User: The target is a DUF4377 domain-containing protein from Bacteroidota, possibly just one domain of it, and the binder is an 87-residue minibinder.

Target: MKTLITLFTLLSFVFVKDQETLSIKATFFGHEEGFYYFTDFNDNSFFFEGVEAAAKEKFDLTKKSFIGKKFNITYKIETTKGEYGEEYYASIIVDLVMLE

Starting binder: SKRERIRKRLEEIYDELKEKLDKKFPDEPGDDEEYLESLIRRGMNAIFRRFPPEEVDEAQELFYELLDSKGVPAEIRKRLRFVRLRQ

In silico complex, binder last:
Amino acid sequence: MKTLITLFTLLSFVFVKDQETLSIKATFFGHEEGFYYFTDFNDNSFFFEGVEAAAKEKFDLTKKSFIGKKFNITYKIETTKGEYGEEYYASIIVDLVMLE
Amino acid sequence: SKRERIRKRLEEIYDELKEKLDKKFPDEPGDDEEYLESLIRRGMNAIFRRFPPEEVDEAQELFYELLDSKGVPAEIRKRLRFVRLRQ
């Protein structure tokens, strides 16, 4: 019994280490073909390839009414394989807080 | 060479995007600002998704050179500076 609990705890610990998040403040610029475009306050543009359900529930960024609104964006970066087998980094929104 | 391979792949991406955008903007010339901004955004999207990470910086440089050769105004290219989000 104690051995099974210890092993389960170790496996849980390993899985948790893959869930780091980052944050950035930026203005929402629009949604195009499943990609979400933002511009930070230094005029650098970037995009996200997905939005987790919790963030979608707060703000549906497919709506044009959010264009021009500022957000504090919590996101994660996942390494994945593209359609041609190339490894690339996908940025996924995990939380949104509207500023103002 | 590696640089020439990247350039050729970028020309294929440009042609793909132009075909799609011509359908999306059937009544506007290919030099409209909205058209060109979408072309740049879709091009950067493709570079970040279709190239190995170590080739992305060079692919971006070559893509801006390609856009210049296609007559895309420098002002539009300078306003749409894309960066990769850091981990």

What is the site like?

Model: It is mostly strands, with the target's aromatic F35, Y37, F46 and F47 alongside acidic E32, E33 and E49. The binder meets it with helix 2 and a loop at its C-terminal end. Every structure and binding outcome here is a computer prediction, not a measurement.

User: The first design changes S to G at position 38, F to W at 48, R to K at 49 and R to K at 81. On the target, the old residues contact E32, F47, F35 and E49, and N42, N44 and S45, respectively. What happens?

Model: It is expected to be a weaker binder, with no reliable pose. No single replacement can be blamed, and the start remains the baseline, the best design so far.

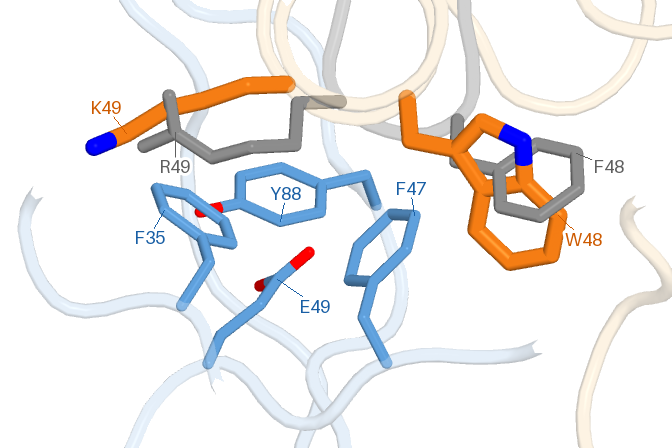
Replacements R to K at 49 and F to W at 48 near target F35, F47, E49 and Y88, with old side chains gray, new ones orange and target residues blue. Each close-up shows one of several predicted models, with close polar atoms joined by dashes; the description keeps to bonds found in a majority of the models.

User: What about K to E at position 24, F to L at 48, R to A at 49 and F to R at 51? Binder K24 grazes target E32, and F51 has no lasting contact.

Model: A much weaker binder is expected, again without a dependable pose. Alanine cannot keep binder R49's salt bridge to target E49, but that is only one possible cause. The baseline stands.

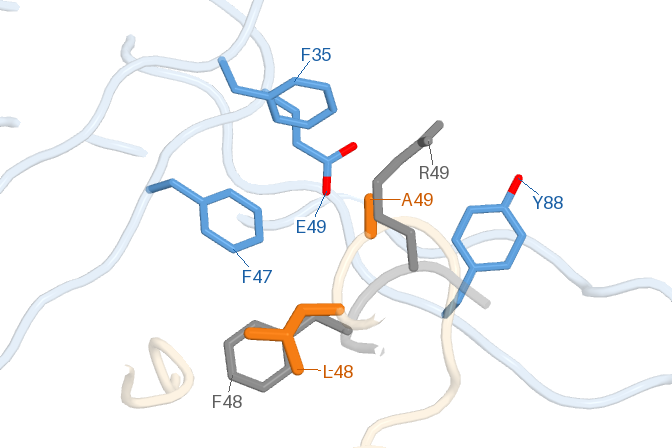
Replacements R to A at 49 and F to L at 48, with target F35, F47, E49 and Y88.

User: And N to V at position 45, in helix 2, where asparagine rests against target F35 and F47?

Model: This is expected to be a stronger binder and becomes the baseline. Valine keeps those contacts and adds target Y37. A small nonpolar side chain probably suits these rings better than an amide, which needs hydrogen-bond partners.

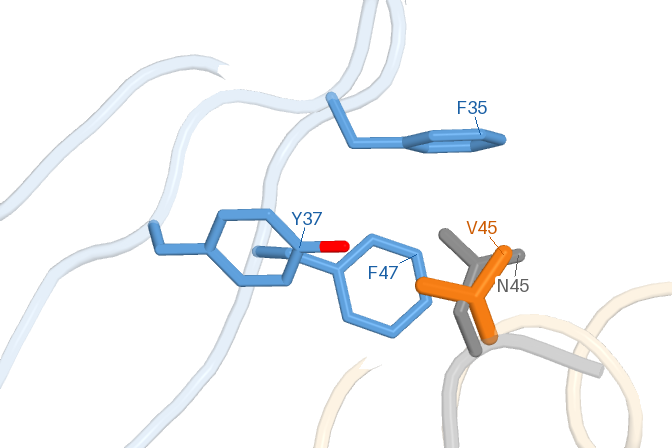
Replacement N to V at 45, with target F35, Y37 and F47.

User: Further along that helix, binder R50 lies against target Y84. What does R to N at position 50 do?

Model: It gives what is expected to be a weaker binder, so arginine stays. Asparagine makes no stable contact, probably for lack of reach, and binder P52 leaves target E86.

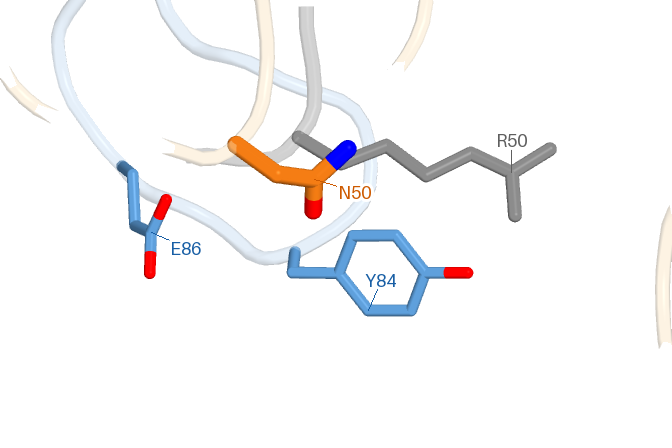
Replacement R to N at 50, with target Y84 and E86.

User: How about F to Q at position 48, where the helix 2 phenylalanine meets target F47?

Model: The design is expected to be a stronger binder and is the new baseline. Glutamine still lies against target F47, while binder L80 gains target F29 and binder P52 loses target E86. An aromatic ring seems unnecessary here, though the contacts do not clearly explain the gain.

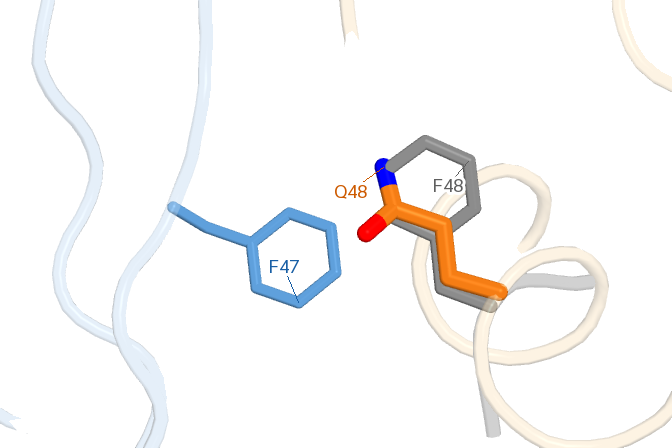
Replacement F to Q at 48, with target F47.

User: Binder M44, also in helix 2, only brushes target F47. What comes of M to L at position 44?

Model: The expectation is a much weaker binder, and methionine stays. Leucine has no steady contact. Binder P53 loses target Y89, and target F46 trades binder F82 for V83. Perhaps the branched side chain disturbs how helix and loop sit together.

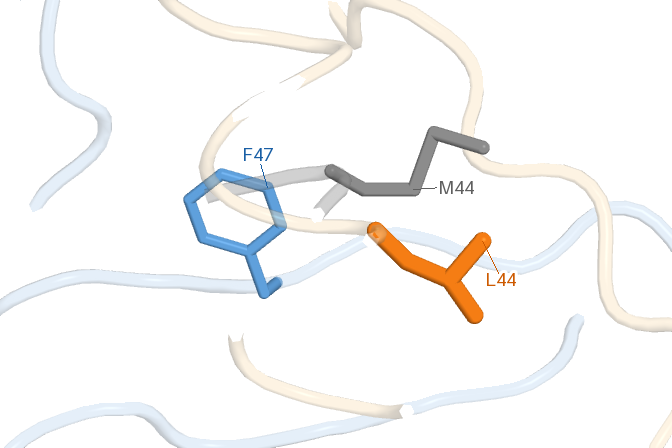
Replacement M to L at 44, with target F47.

User: What about E to V at position 28, a loop residue with no regular target contact?

Model: It is expected to be a weaker binder and is not kept. Valine makes no contact either, but binder K24 switches its salt bridge from target E32 to E33. Any effect is probably indirect.

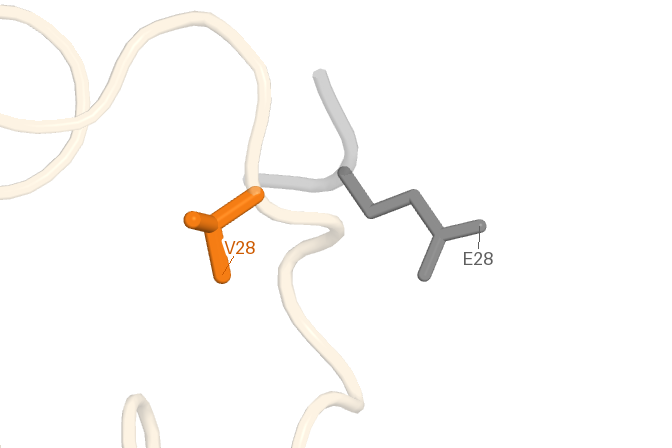
Replacement E to V at 28, with no target residue near enough to draw.

User: And R to K at position 9, in helix 1, where arginine skims target E86?

Model: Predicted binding is about the same, and the baseline keeps arginine. Lysine loses that faint contact, which apparently contributes little.

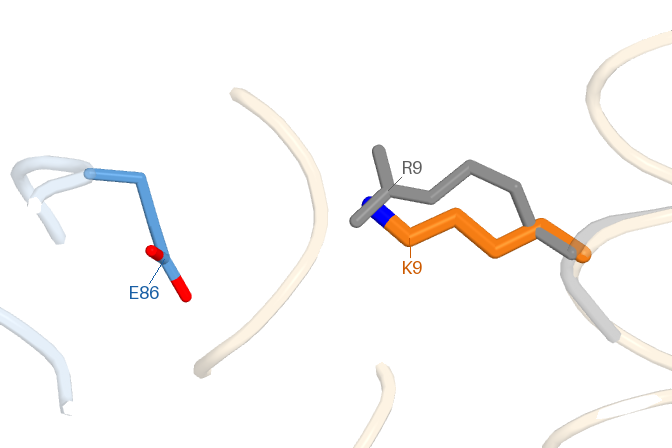
Replacement R to K at 9, with target E86.

User: The binder's last residue rests on target I77 and Y89. How does Q to V at position 87 fare?

Model: That design is expected to be a weaker binder, so glutamine stays. Valine only grazes target L22 and I77. Even beside nonpolar residues, reach may matter more than hydrophobicity.

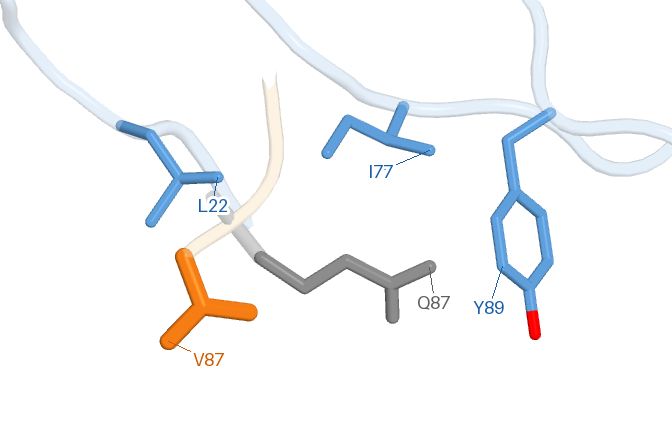
Replacement Q to V at 87, with target L22, I77 and Y89.

User: What of A to E at position 74, in helix 4, where alanine has no steady target contact?

Model: It is expected to be neither a stronger nor a weaker binder. Glutamate also stays clear of the target, which probably explains the tolerance. The baseline is unchanged.

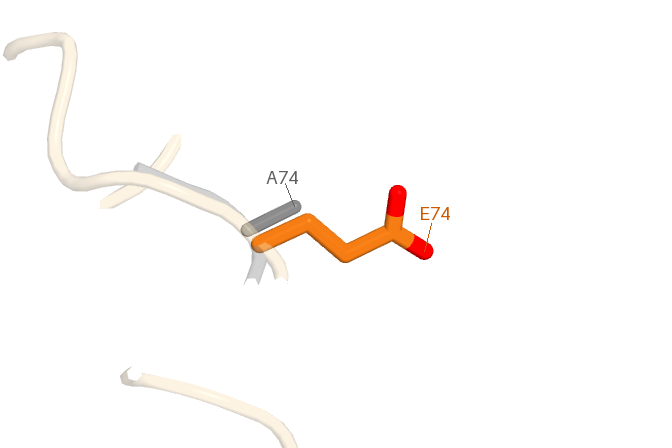
Replacement A to E at 74, with no target residue in range.

User: In the terminal loop, binder R81 makes a backbone-to-backbone hydrogen bond with target S45. What happens with R to G at position 81?

Model: A much weaker binder is expected, and arginine stays. The binder adopts a different pose, with glycine just brushing target F29. Losing the side chain may unsettle the loop's pairing with the target strand.

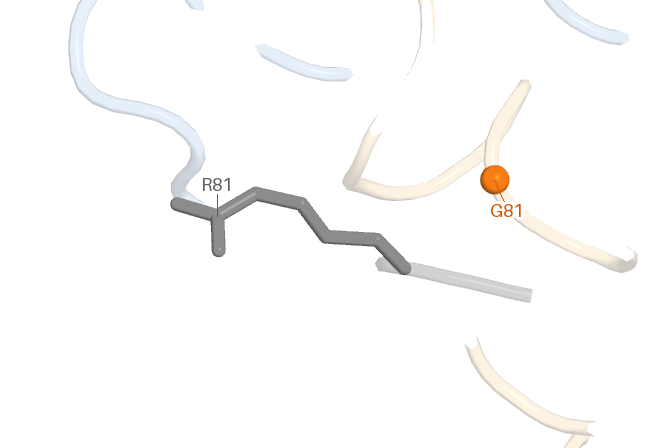
Replacement R to G at 81, with the binders superimposed and no target residue close enough to show.

User: Now take R to S at position 50, L to M at 80, F to Y at 82 and R to F at 86. Binder L80 rests on target F29, and binder F82 on target Y37, S45, F46 and F47. The arginines make only glancing contacts.

Model: Together they are expected to make a much weaker binder, and none is kept. The pose shifts, binder Y82 merely grazes target D43, and binder R49 loses a hydrogen bond to target Y88. Losing the aromatic packing at 82 probably matters, but any of the replacements could trigger it.

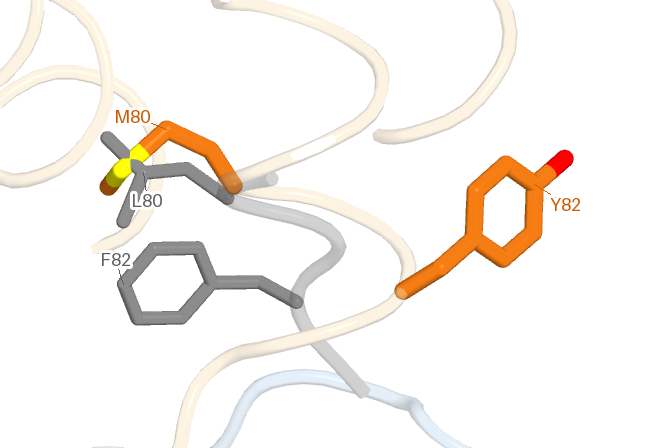
Replacements F to Y at 82 and L to M at 80, with the binders superimposed and no target residue near enough to draw.

User: What about R to M at position 81, the residue whose backbone pairs with target S45?

Model: This is expected to be a much weaker binder, so the baseline holds. Methionine preserves the backbone bond, so that bond and a long side chain seem insufficient. Arginine's charged, hydrogen-bonding tip may be needed near target D43 and N44.

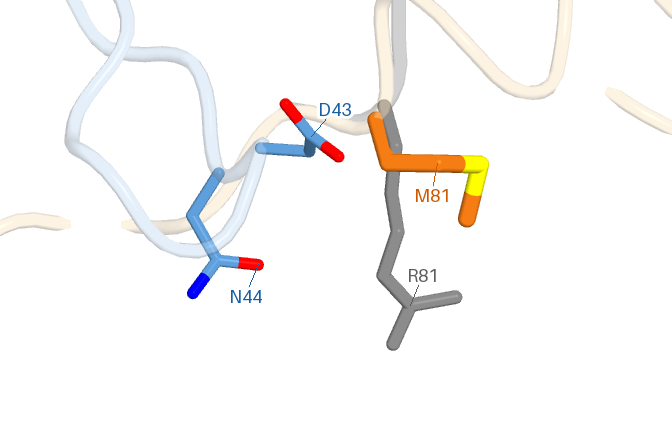
Replacement R to M at 81, with target D43 and N44.

User: Consider S to K at position 38, R to Q at 42, A to E at 74 and R to Q at 84. Binder S38 hydrogen-bonds to target E32, binder R42 forms salt bridges with target E32 and E33, and the others have no steady contact.

Model: The combination is expected to be a stronger binder, and all of it enters the baseline. Binder K38 forms a salt bridge with target E32, while binder K24 and R41 lose theirs and Q42 barely reaches it. Binder Q48 gains a hydrogen bond to the backbone of target Y89, and binder L80 leaves target F29. One well-placed charge may serve better than several competing ones, but no replacement can be credited alone. The one at 74 was neutral by itself.

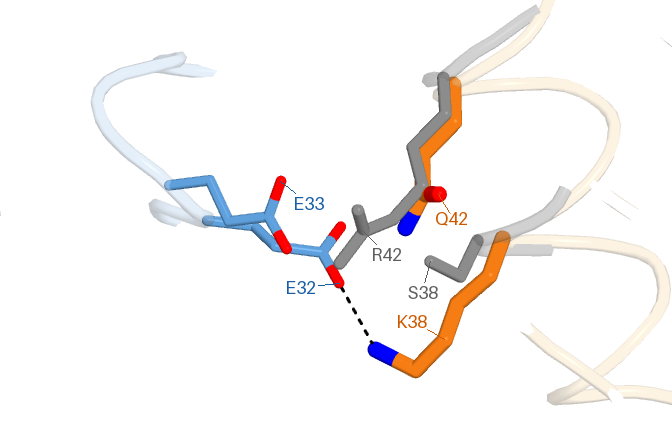
Replacements R to Q at 42 and S to K at 38, with target E32 and E33.

User: What about R to W at position 41, V to P at 45, F to L at 82 and V to N at 83? Binder R41, V45 and F82 all touch target Y37, while binder V83 lies on target N44 and pairs with the backbone of S45.

Model: The result is expected to be a much weaker binder and is set aside. The pose shifts. Binder W41 and P45 still reach the target's rings, but L82 loses its contacts and N83 its backbone pairing. Proline may also distort helix 2, though these causes cannot be separated.

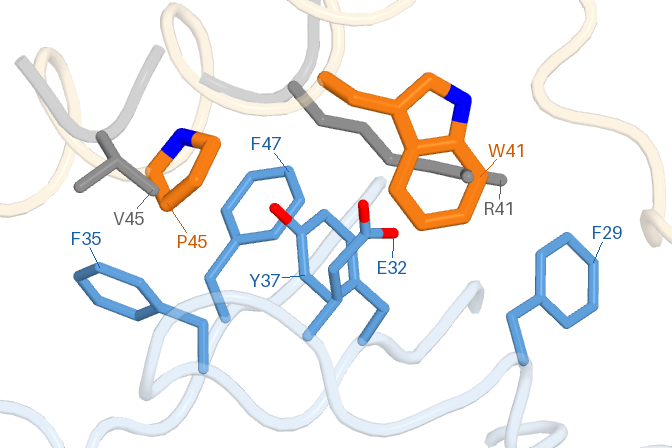
Replacements V to P at 45 and R to W at 41, with target F29, E32, F35, Y37 and F47.

User: In this baseline, binder R81 hydrogen-bonds to target N44 as well as S45. And R to A at position 81?

Model: Expect a much weaker binder, in a different pose where alanine has no lasting contact. Like glycine and methionine, it lacks arginine's polar tip, the likely common cause. Arginine stays.

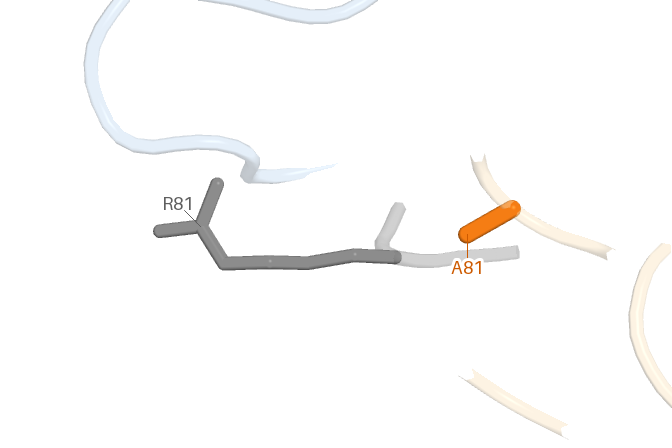
Replacement R to A at 81, with the binders superimposed and no target residue in range.

User: Binder R41, in helix 2, leans on target Y37. What does R to L at position 41 do?

Model: It is expected to be about as strong a binder, and the baseline keeps arginine. Leucine touches target Y37 and F29, binder L80 regains target F29, and binder P53 loses target Y88. Arginine's nonpolar stem probably does the work here, and leucine can substitute.

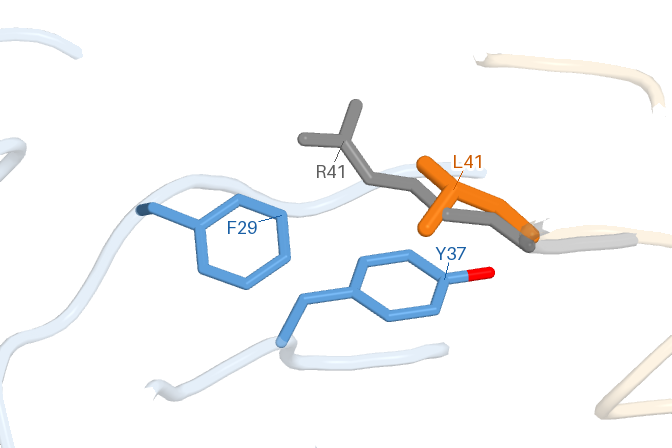
Replacement R to L at 41, with target F29 and Y37.

User: And R to V at position 41, facing that same target Y37?

Model: Here a much weaker binder is expected, so it is not adopted. Valine touches target Y37, and binder L80 and P53 change as with leucine, but binder V45 now loses Y37. Being shorter and less suited to helices, valine may upset the neighboring packing.

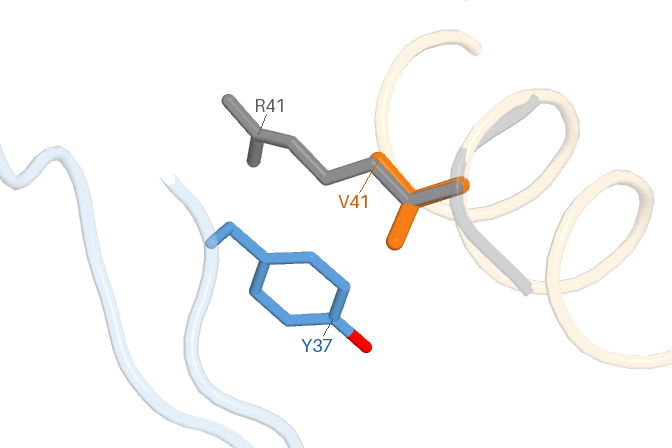
Replacement R to V at 41, with target Y37.

User: What about F to P at position 82, where the loop's phenylalanine sits among target Y37, S45, F46 and F47?

Model: It is expected to be a much weaker binder, with no trustworthy pose, and phenylalanine stays. Proline removes the aromatic ring and constrains the backbone between the residues that pair with target S45. Either could explain the result.

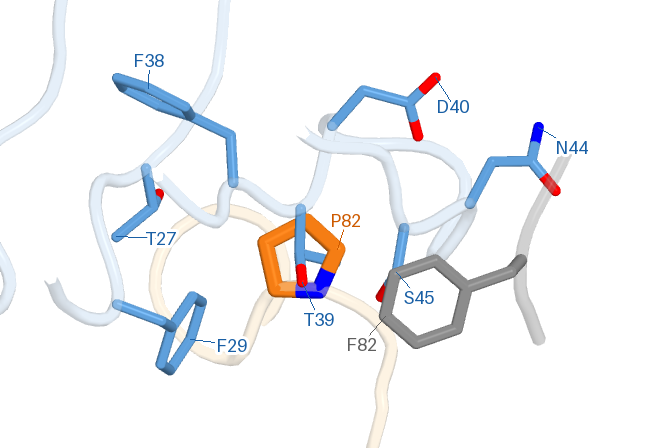
Replacement F to P at 82, laid onto the baseline's pose, with target T27, F29, F38, T39, D40, N44 and S45.

User: Which design comes out best overall?

Model: The one carrying N to V at position 45, F to Q at 48, S to K at 38, R to Q at 42, A to E at 74 and R to Q at 84. It is expected to be a much stronger binder than the start, with a confidently predicted interface.

Final binder: SKRERIRKRLEEIYDELKEKLDKKFPDEPGDDEEYLEKLIRQGMVAIQRRFPPEEVDEAQELFYELLDSKGVPEEIRKRLRFVQLRQ

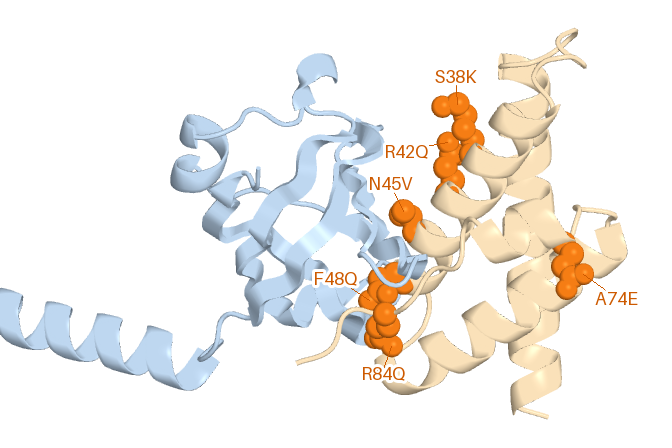
The final complex, with the target pale blue, the binder pale orange and side chains that differ from the start as orange spheres.

User: So what does this target want from a binder?

Model: The predictions favor a helix covering its aromatic patch and a loop pairing with its strand at S45. On the helix, that means valine at 45 against target F35, Y37 and F47, arginine or leucine at 41, methionine at 44 and glutamine at 48. Binder K38 and R49 complement target E32 and E49, although neither is tested alone.

In the loop, they favor arginine at 81, phenylalanine at 82 and glutamine's reach at 87. Binder V83 adds backbone pairing, and L85 lies against target F46, F48 and Y75.

They disfavor shortening 41 or 87 to valine, leucine at 44, asparagine at 50, valine at 28, proline at 82, and trading away the charged side chain at 81, even when its backbone bond survives.